# Fitting a helical minibinder to a bacterial DNA methyltransferase

How does a small protein cover a greasy patch that has charges scattered around it? That was the problem posed by this site on a bacterial methylated-DNA–protein-cysteine methyltransferase. Aromatic rings and aliphatic side chains lay across its loops and helices, alongside glutamates, a lysine and an arginine. A binder had to bury the nonpolar surface without stranding polar groups away from water.

Target sequence: MSKHRKTKKDNTKHRVMQAISEIPFGKTISYSQLAKNIGEKGKTRYIASFLKLNAYPIAIPCHRVIKKDGDYGNYALGKELKKYLIEWEKKLIKP

Starting binder, 84 residues: MAKKSKKSGKSAKKKEELKKLKLIRKILEKSEKIAEKAYEAALADEDDPEDYPEFYEKFHKKIQKRFKHLKSALSIAIKEIEKD

Modelled complex:
């Protein structure tokens, strides 16, 4: 019982992290697009909550997930650092 | 010392950028250590090949490549600012 439920929860967390890791350096996607990409359309807030569990910030690039309206949304290390990371990556792919 | 007041705007901007890049480097290095420990823990708990090798190995390799690339990029960016 508990093994089966633990595996299910771990699967969702890993799928979220894997999908985030697929976002190309210097690009961003919306929270709703992230949820859609992992088959959880309509569960944007649920999926977004997993970003707070990212133990490997920057390397797993949850900073690349932003709101559709241009608002950067929350970030574990602060919105200002999130914006800086996005712009820094963008600068590096356009020499 | 009056010269410093005129330069403070531009020098302060470079100092602020350097501070942010060094913070990013520090966070990245901590993330690398945490990721390695998590991978080692997964190896210790999951000796069963069906649960473990494909996901963790592929993910670990991808993350290690990212750490290497980002550390290099950060080092170059920091050196460039400190050179000026």
């Amino acid at each position: 019982m508990s093994k089966h439920r633990k595996t299910k929860k771990d699967n969702t967390k890993h799928r979220v992290m894997q999908a985030i890791s697929e976002i190309p350096f210097g690009k961003t996607i919306s929270y709703s697009q992230l949820a859609k990409n992992i088959g959880e359309k309509g569960k944007t807030r649920y999926i977004a909550s997993f970003l707070k569990l990212n133990a490997y910030p920057i390397a797993i690039p949850c900073h690349r997930v932003i709101k559709k309206d241009g608002d950067y949304g929350n970030y574990a290390l602060g919105k200002e650092l999130k914006k800086y990371l996005i712009e820094w990556e963008k600068k590096l792919i356009k020499p | 010392m009056a010269k410093k007041s005129k330069k403070s705007g531009k020098s302060a901007k470079k100092k602020e950028e350097l501070k942010k890049l060094k913070l990013i480097r520090k966070i990245l290095e901590k993330s690398e250590k945490i990721a390695e420990k998590a991978y080692e823990a997964a190896l210790a708990d999951e000796d069963d090949p069906e649960d473990y090798p494909e996901f963790y190995e592929k993910f670990h390799k991808k993350i290690q490549k990212r750490f290497k690339h980002l550390k290099s990029a950060l080092s170059i960016a920091i050196k460039e600012i400190e050179k000026d």

The binder's first helix ran from the target's Tyr84 past Ile58 to Tyr56, while its second reached Ile60, Phe25 and Trp88. All structures and binding effects described here were computed, and none was measured in a laboratory. Each design was made from the best one so far, the current lead, and compared with it.

## Leu21Ile and Ile34Trp

Leu21Ile with Ile34Trp gave a poorer predicted binder. On the first helix, Leu21 had packed against the target's Tyr84 and Trp88, and Ile34 against Tyr56. The new design had no reliable pose. Either branching near the backbone or a bulky indole could have spoiled the fit, so the starting design remained the lead.

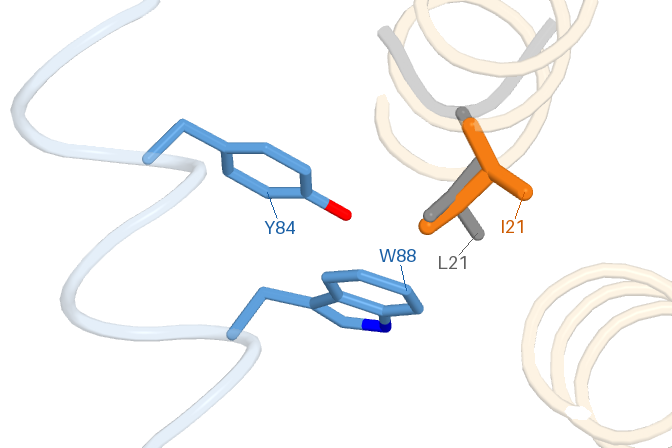
Leu21Ile beside the target's Tyr84 and Trp88, with the old side chain gray, the new one orange and target residues blue. Here and below, any dashes link polar atoms that lie close in one sampled model; a bond that most other predictions lack is treated as absent in the text.

## Leu70Tyr

Leu70Tyr left predicted affinity about level. This second-helix leucine had touched the target's Phe25 and Trp88. Tyrosine kept both, reached Ile58 and Glu89, and hydrogen-bonded to Arg64 and Glu89, while the binder's Ile63 met Ile60. Perhaps the cost of taking polar groups out of water offset the new bonds. The substitution was not kept.

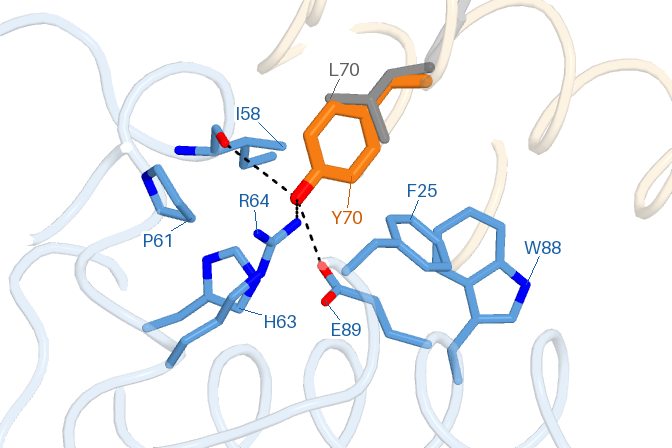
Leu70Tyr among target residues including Phe25, Arg64, Trp88 and Glu89.

## Phe59Tyr and Arg66Tyr

Together, Phe59Tyr and Arg66Tyr were expected to reduce affinity. On the second helix, Phe59 had packed on the target's Ile60, and Arg66 had hydrogen-bonded to the backbone of Ser21 and Ala59. Replacing the arginine removed a positive charge near the target's Arg64, but also a versatile hydrogen-bond donor. No dependable pose emerged, and the pair was dropped.

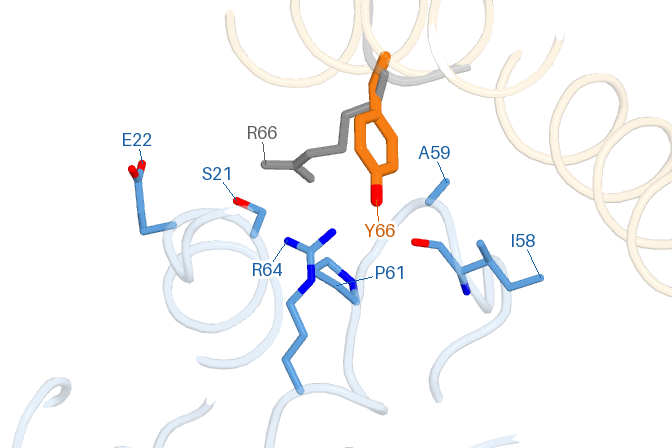
Arg66Tyr, overlaid on the earlier design's pose, near the target's Ser21, Ala59 and Arg64.

## Leu74Gln

Leu74Gln made a poorer predicted binder and was discarded. The second-helix leucine had rested on the target's Trp88, whereas the glutamine design could not be placed with confidence. A polar amide was probably a poor cover for that ring.

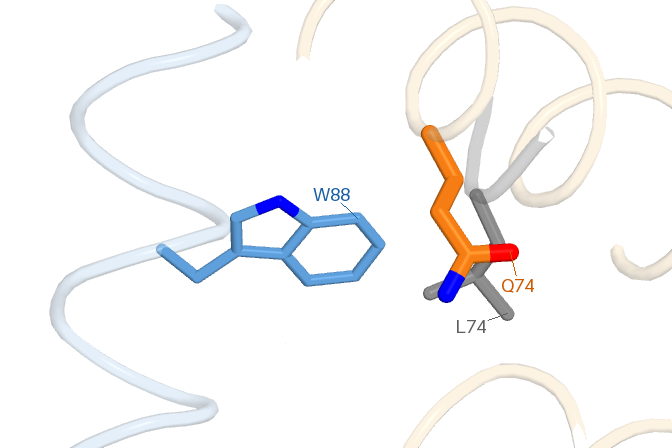
Leu74Gln next to the target's Trp88.

## Glu17Arg

Affinity was expected to fall with Glu17Arg. On the first helix, Glu17 had packed on the target's Tyr84 and formed a salt bridge with Lys91. The arginine design's pose was uncertain, but reversing the charge plausibly turned attraction into repulsion. Glutamate stayed.

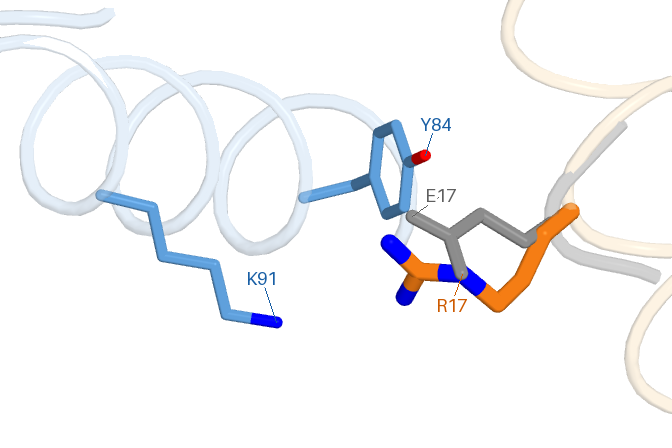
Glu17Arg with the target's Tyr84 and Lys91.

## Leu28Arg and Leu74Gln

Combining Leu28Arg with Leu74Gln produced a poorer predicted binder. The leucines had covered the target's Ile58 and Trp88, respectively, and no convincing pose survived their replacement. Burying a charge against isoleucine is usually costly, but Leu74Gln had already been unfavorable alone, so the arginine's share was unknown. Neither was kept.

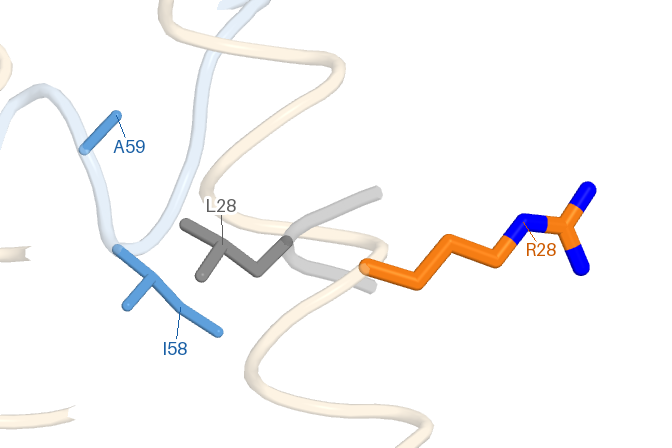
Leu28Arg, overlaid on the earlier design's pose, beside the target's Ile58 and Ala59.

## Glu17Gln and Leu70Ser

Glu17Gln plus Leu70Ser was expected to reduce affinity. Glutamine lacked the charge to pair with the target's Lys91, and serine offered little of the surface that leucine had laid on Phe25 and Trp88. Either loss might have mattered. The pose was unresolved, and the starting design still led.

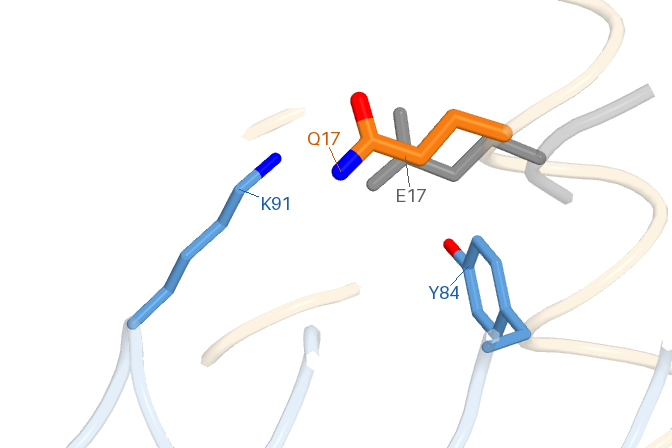
Glu17Gln near the target's Tyr84 and Lys91.

## Ile34Lys and Ala38Lys

Ile34Lys with Ala38Lys yielded a better predicted binder, which became the current lead. Both first-helix positions had packed on the target's Tyr56. Lys34 kept that contact, added packing on Ala55 and hydrogen-bonded to its backbone, while Lys38 only grazed Tyr56. The binder's Ile63 also settled against Tyr56 and Ile60.

Lysine can lay its hydrocarbon stem on a ring while its charged tip finds a carbonyl or water. That may have suited this loop, although neither substitution was tested alone.

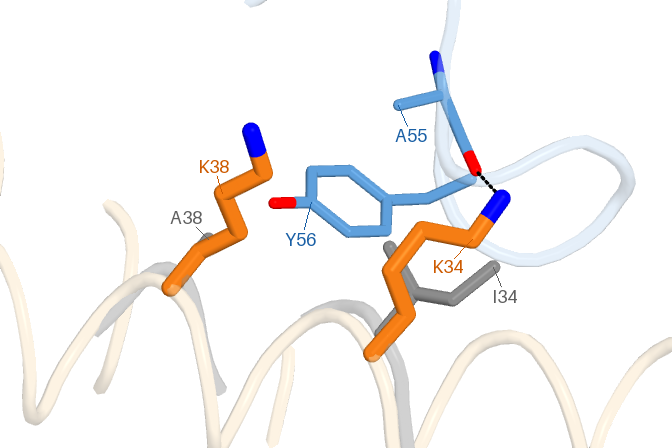
Ile34Lys and Ala38Lys beside the target's Ala55 and Tyr56.

## Ser31Tyr

With Ser31Tyr, the design was a poorer predicted binder. This first-helix serine had packed on the target's Tyr56 and hydrogen-bonded to the backbone of Pro57. Tyrosine touched Pro57 and Leu77 instead, and the binder's Ile24, Leu28 and Lys34 lost their packing on Ile58, Ala59 and Tyr56, respectively. The large ring seemed to wedge the helix away, so serine remained.

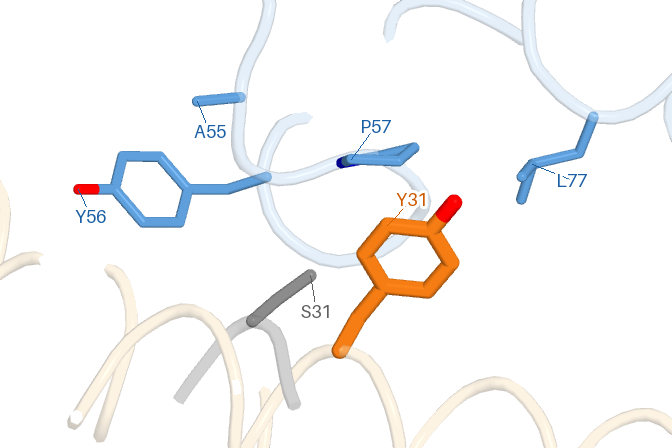
Ser31Tyr with the target's Ala55, Tyr56, Pro57 and Leu77.

## Leu70Tyr on the lysine-bearing lead

Leu70Tyr was expected to leave affinity essentially unchanged here too. Leucine now packed on the target's Phe25 and Ile58. Tyrosine added Trp88 and Glu89 and again hydrogen-bonded to Arg64 and Glu89. The richer contacts brought no predicted advantage, and leucine was retained.

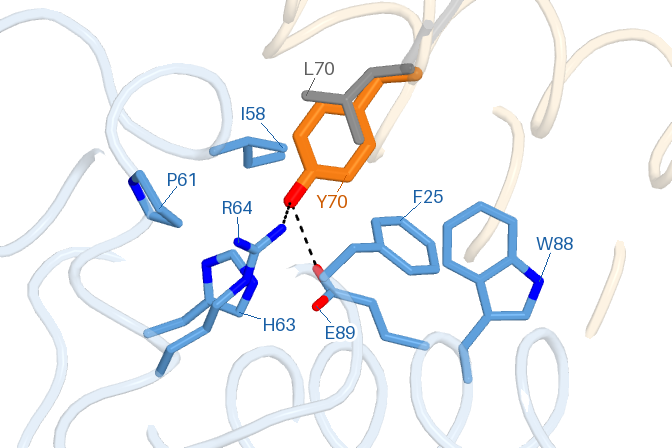
Leu70Tyr with the target's Phe25, Ile58, Arg64, Trp88 and Glu89.

## Lys34Phe

Lys34Phe gave a comparable predicted binder. Phenylalanine still packed on the target's Ala55 and Tyr56 but lost the backbone hydrogen bond, and the binder's Ser31 slipped off Tyr56. The bond thus appeared dispensable, perhaps because ring packing compensated. The lead kept lysine.

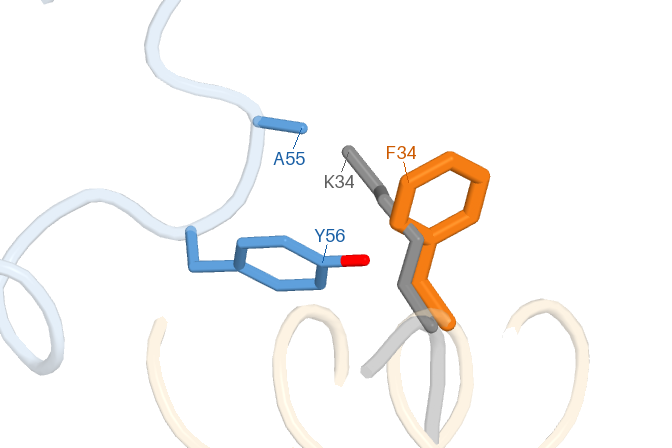
Lys34Phe against the target's Ala55 and Tyr56.

## Glu16Tyr

Glu16Tyr was expected to enhance affinity and was carried forward. This first-helix glutamate had made no lasting target contact, whereas tyrosine packed on the target's Tyr84. The ring probably extended the interface, and removing a negative charge near the target's Glu80 may also have helped.

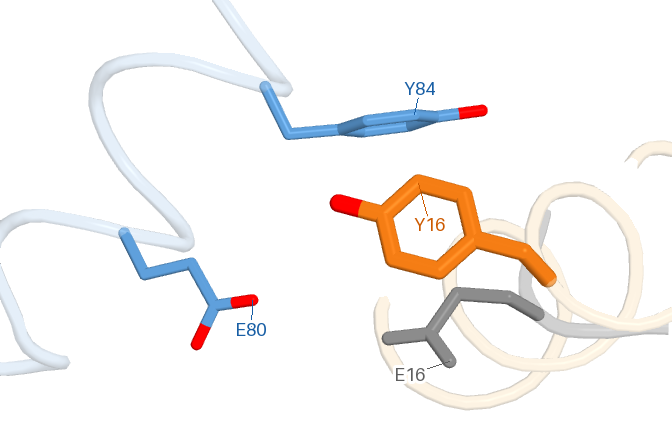
Glu16Tyr beside the target's Glu80 and Tyr84.

## Ser31Val and Phe59Ile

Ser31Val with Phe59Ile made a far poorer predicted binder and was rejected. Valine kept serine's contact with the target's Tyr56 and added Pro57, but isoleucine lost phenylalanine's hold on Tyr56 and Ile60. The binder's Tyr16 also left Tyr84, Ile24 left Ile58, and Lys34 lost its bond to Ala55. Such scattered losses suggested that the whole binder had shifted, though either substitution could have caused it.

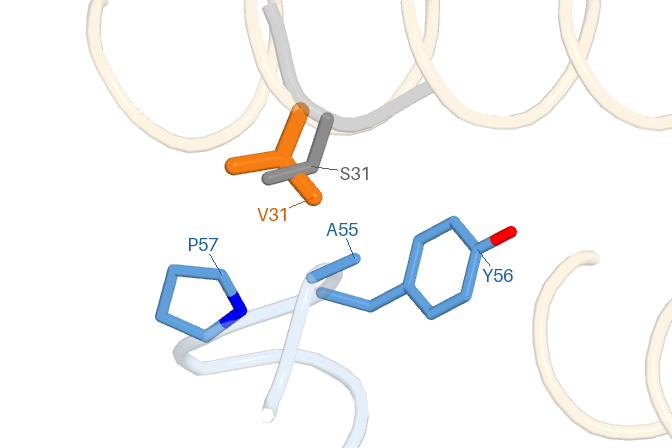
Ser31Val near the target's Ala55, Tyr56 and Pro57.

## Leu23Phe and Ala77Gly

Leu23Phe and Ala77Gly were jointly expected to reduce affinity. On the first helix, phenylalanine packed on the target's Leu81 just as leucine had. On the second, glycine gave up alanine's faint contact with Trp88. These small differences explained little, although glycine does tend to destabilize helices. The lead was unchanged.

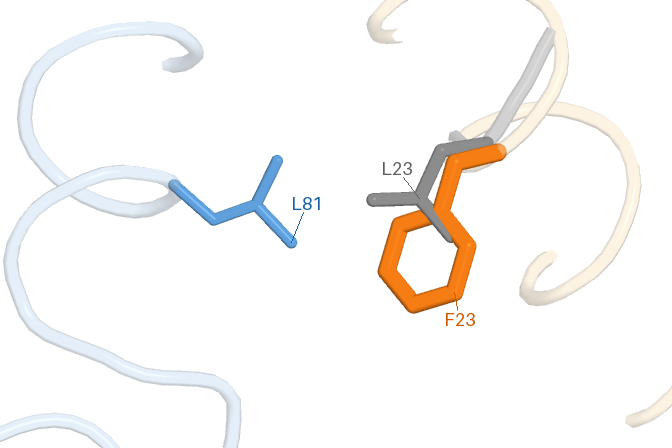
Leu23Phe against the target's Leu81.

## Ala77Ser

Ala77Ser produced a better predicted binder and became the current lead. Where alanine had only brushed the target's Trp88, serine formed a hydrogen bond to it. A small hydroxyl could presumably accept a bond from the indole NH without crowding the ring.

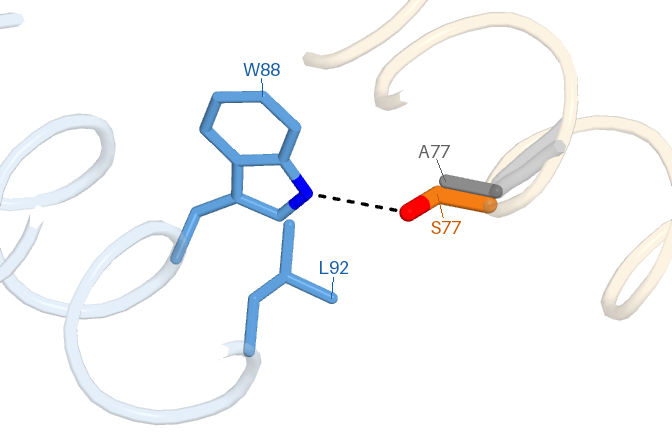
Ala77Ser with the target's Trp88 and Leu92.

## Tyr52His and Leu74Val

Tyr52His with Leu74Val was expected to enhance affinity, and both were kept. Position 52, on the second helix, made no persistent target contact before or after. Val74 packed on the target's Trp88 as leucine had, preserving the nonpolar character that glutamine lacked. The contacts did not account for the gain.

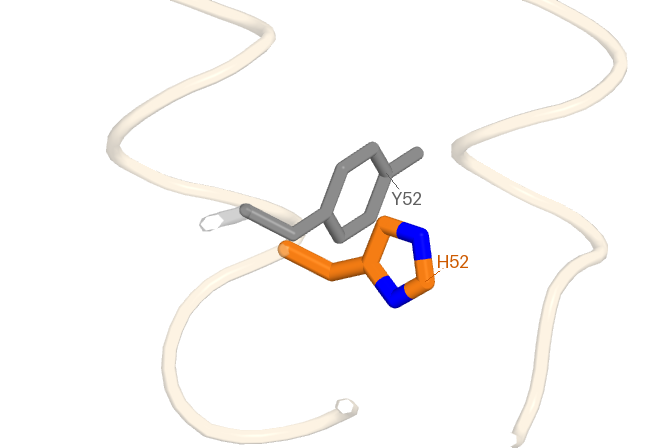
Tyr52His, with the old binder overlaid on the new pose and no target residue close enough to be drawn.

## The resulting complex

The best design overall carried Glu16Tyr, Ile34Lys, Ala38Lys, Tyr52His, Leu74Val and Ala77Ser. It was a far better predicted binder than the start, with a confidently modelled interface in which the binder's Tyr16 also hydrogen-bonded to the target's Glu80.

Final sequence: MAKKSKKSGKSAKKKYELKKLKLIRKILEKSEKKAEKKYEAALADEDDPEDHPEFYEKFHKKIQKRFKHLKSAVSISIKEIEKD

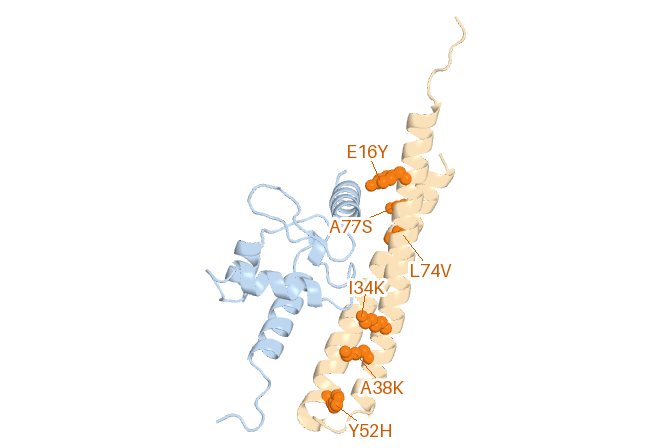
The final complex, with the target pale blue, the binder pale orange and side chains that differ from the start as orange spheres.

## What this target wanted

The predictions favored a nonpolar center. The binder's Leu21, Leu23, Ile24, Ile27 and Leu28 together covered the target's Ile58, Leu77, Leu81, Tyr84, Leu85 and Trp88. The binder's Phe59 and Ile63 covered Tyr56 and Ile60, with leucine or tyrosine at binder position 70 against Phe25 and an aliphatic residue at 74 against Trp88. Several of these positions were never varied, so their support came from modelled contacts alone.

Around that center, the predictions favored tyrosine at binder position 16 for the target's Tyr84, glutamate at 17 for Lys91, a small serine at 31 beside Tyr56, lysine or phenylalanine at 34 along Ala55 and Tyr56, and serine at 77 for Trp88. The binder's Arg66 supplied hydrogen bonds to the target's backbone throughout the start and finish.

The clearest things to avoid were a positive charge at binder position 17, a bulky ring at 31 and a polar amide at 74. Replacing Phe59 or Arg66, or putting arginine at 28, serine at 70 or glycine at 77, was disfavored only in combinations. Finally, as Leu70Tyr showed, extra contacts alone did not guarantee a better predicted binder.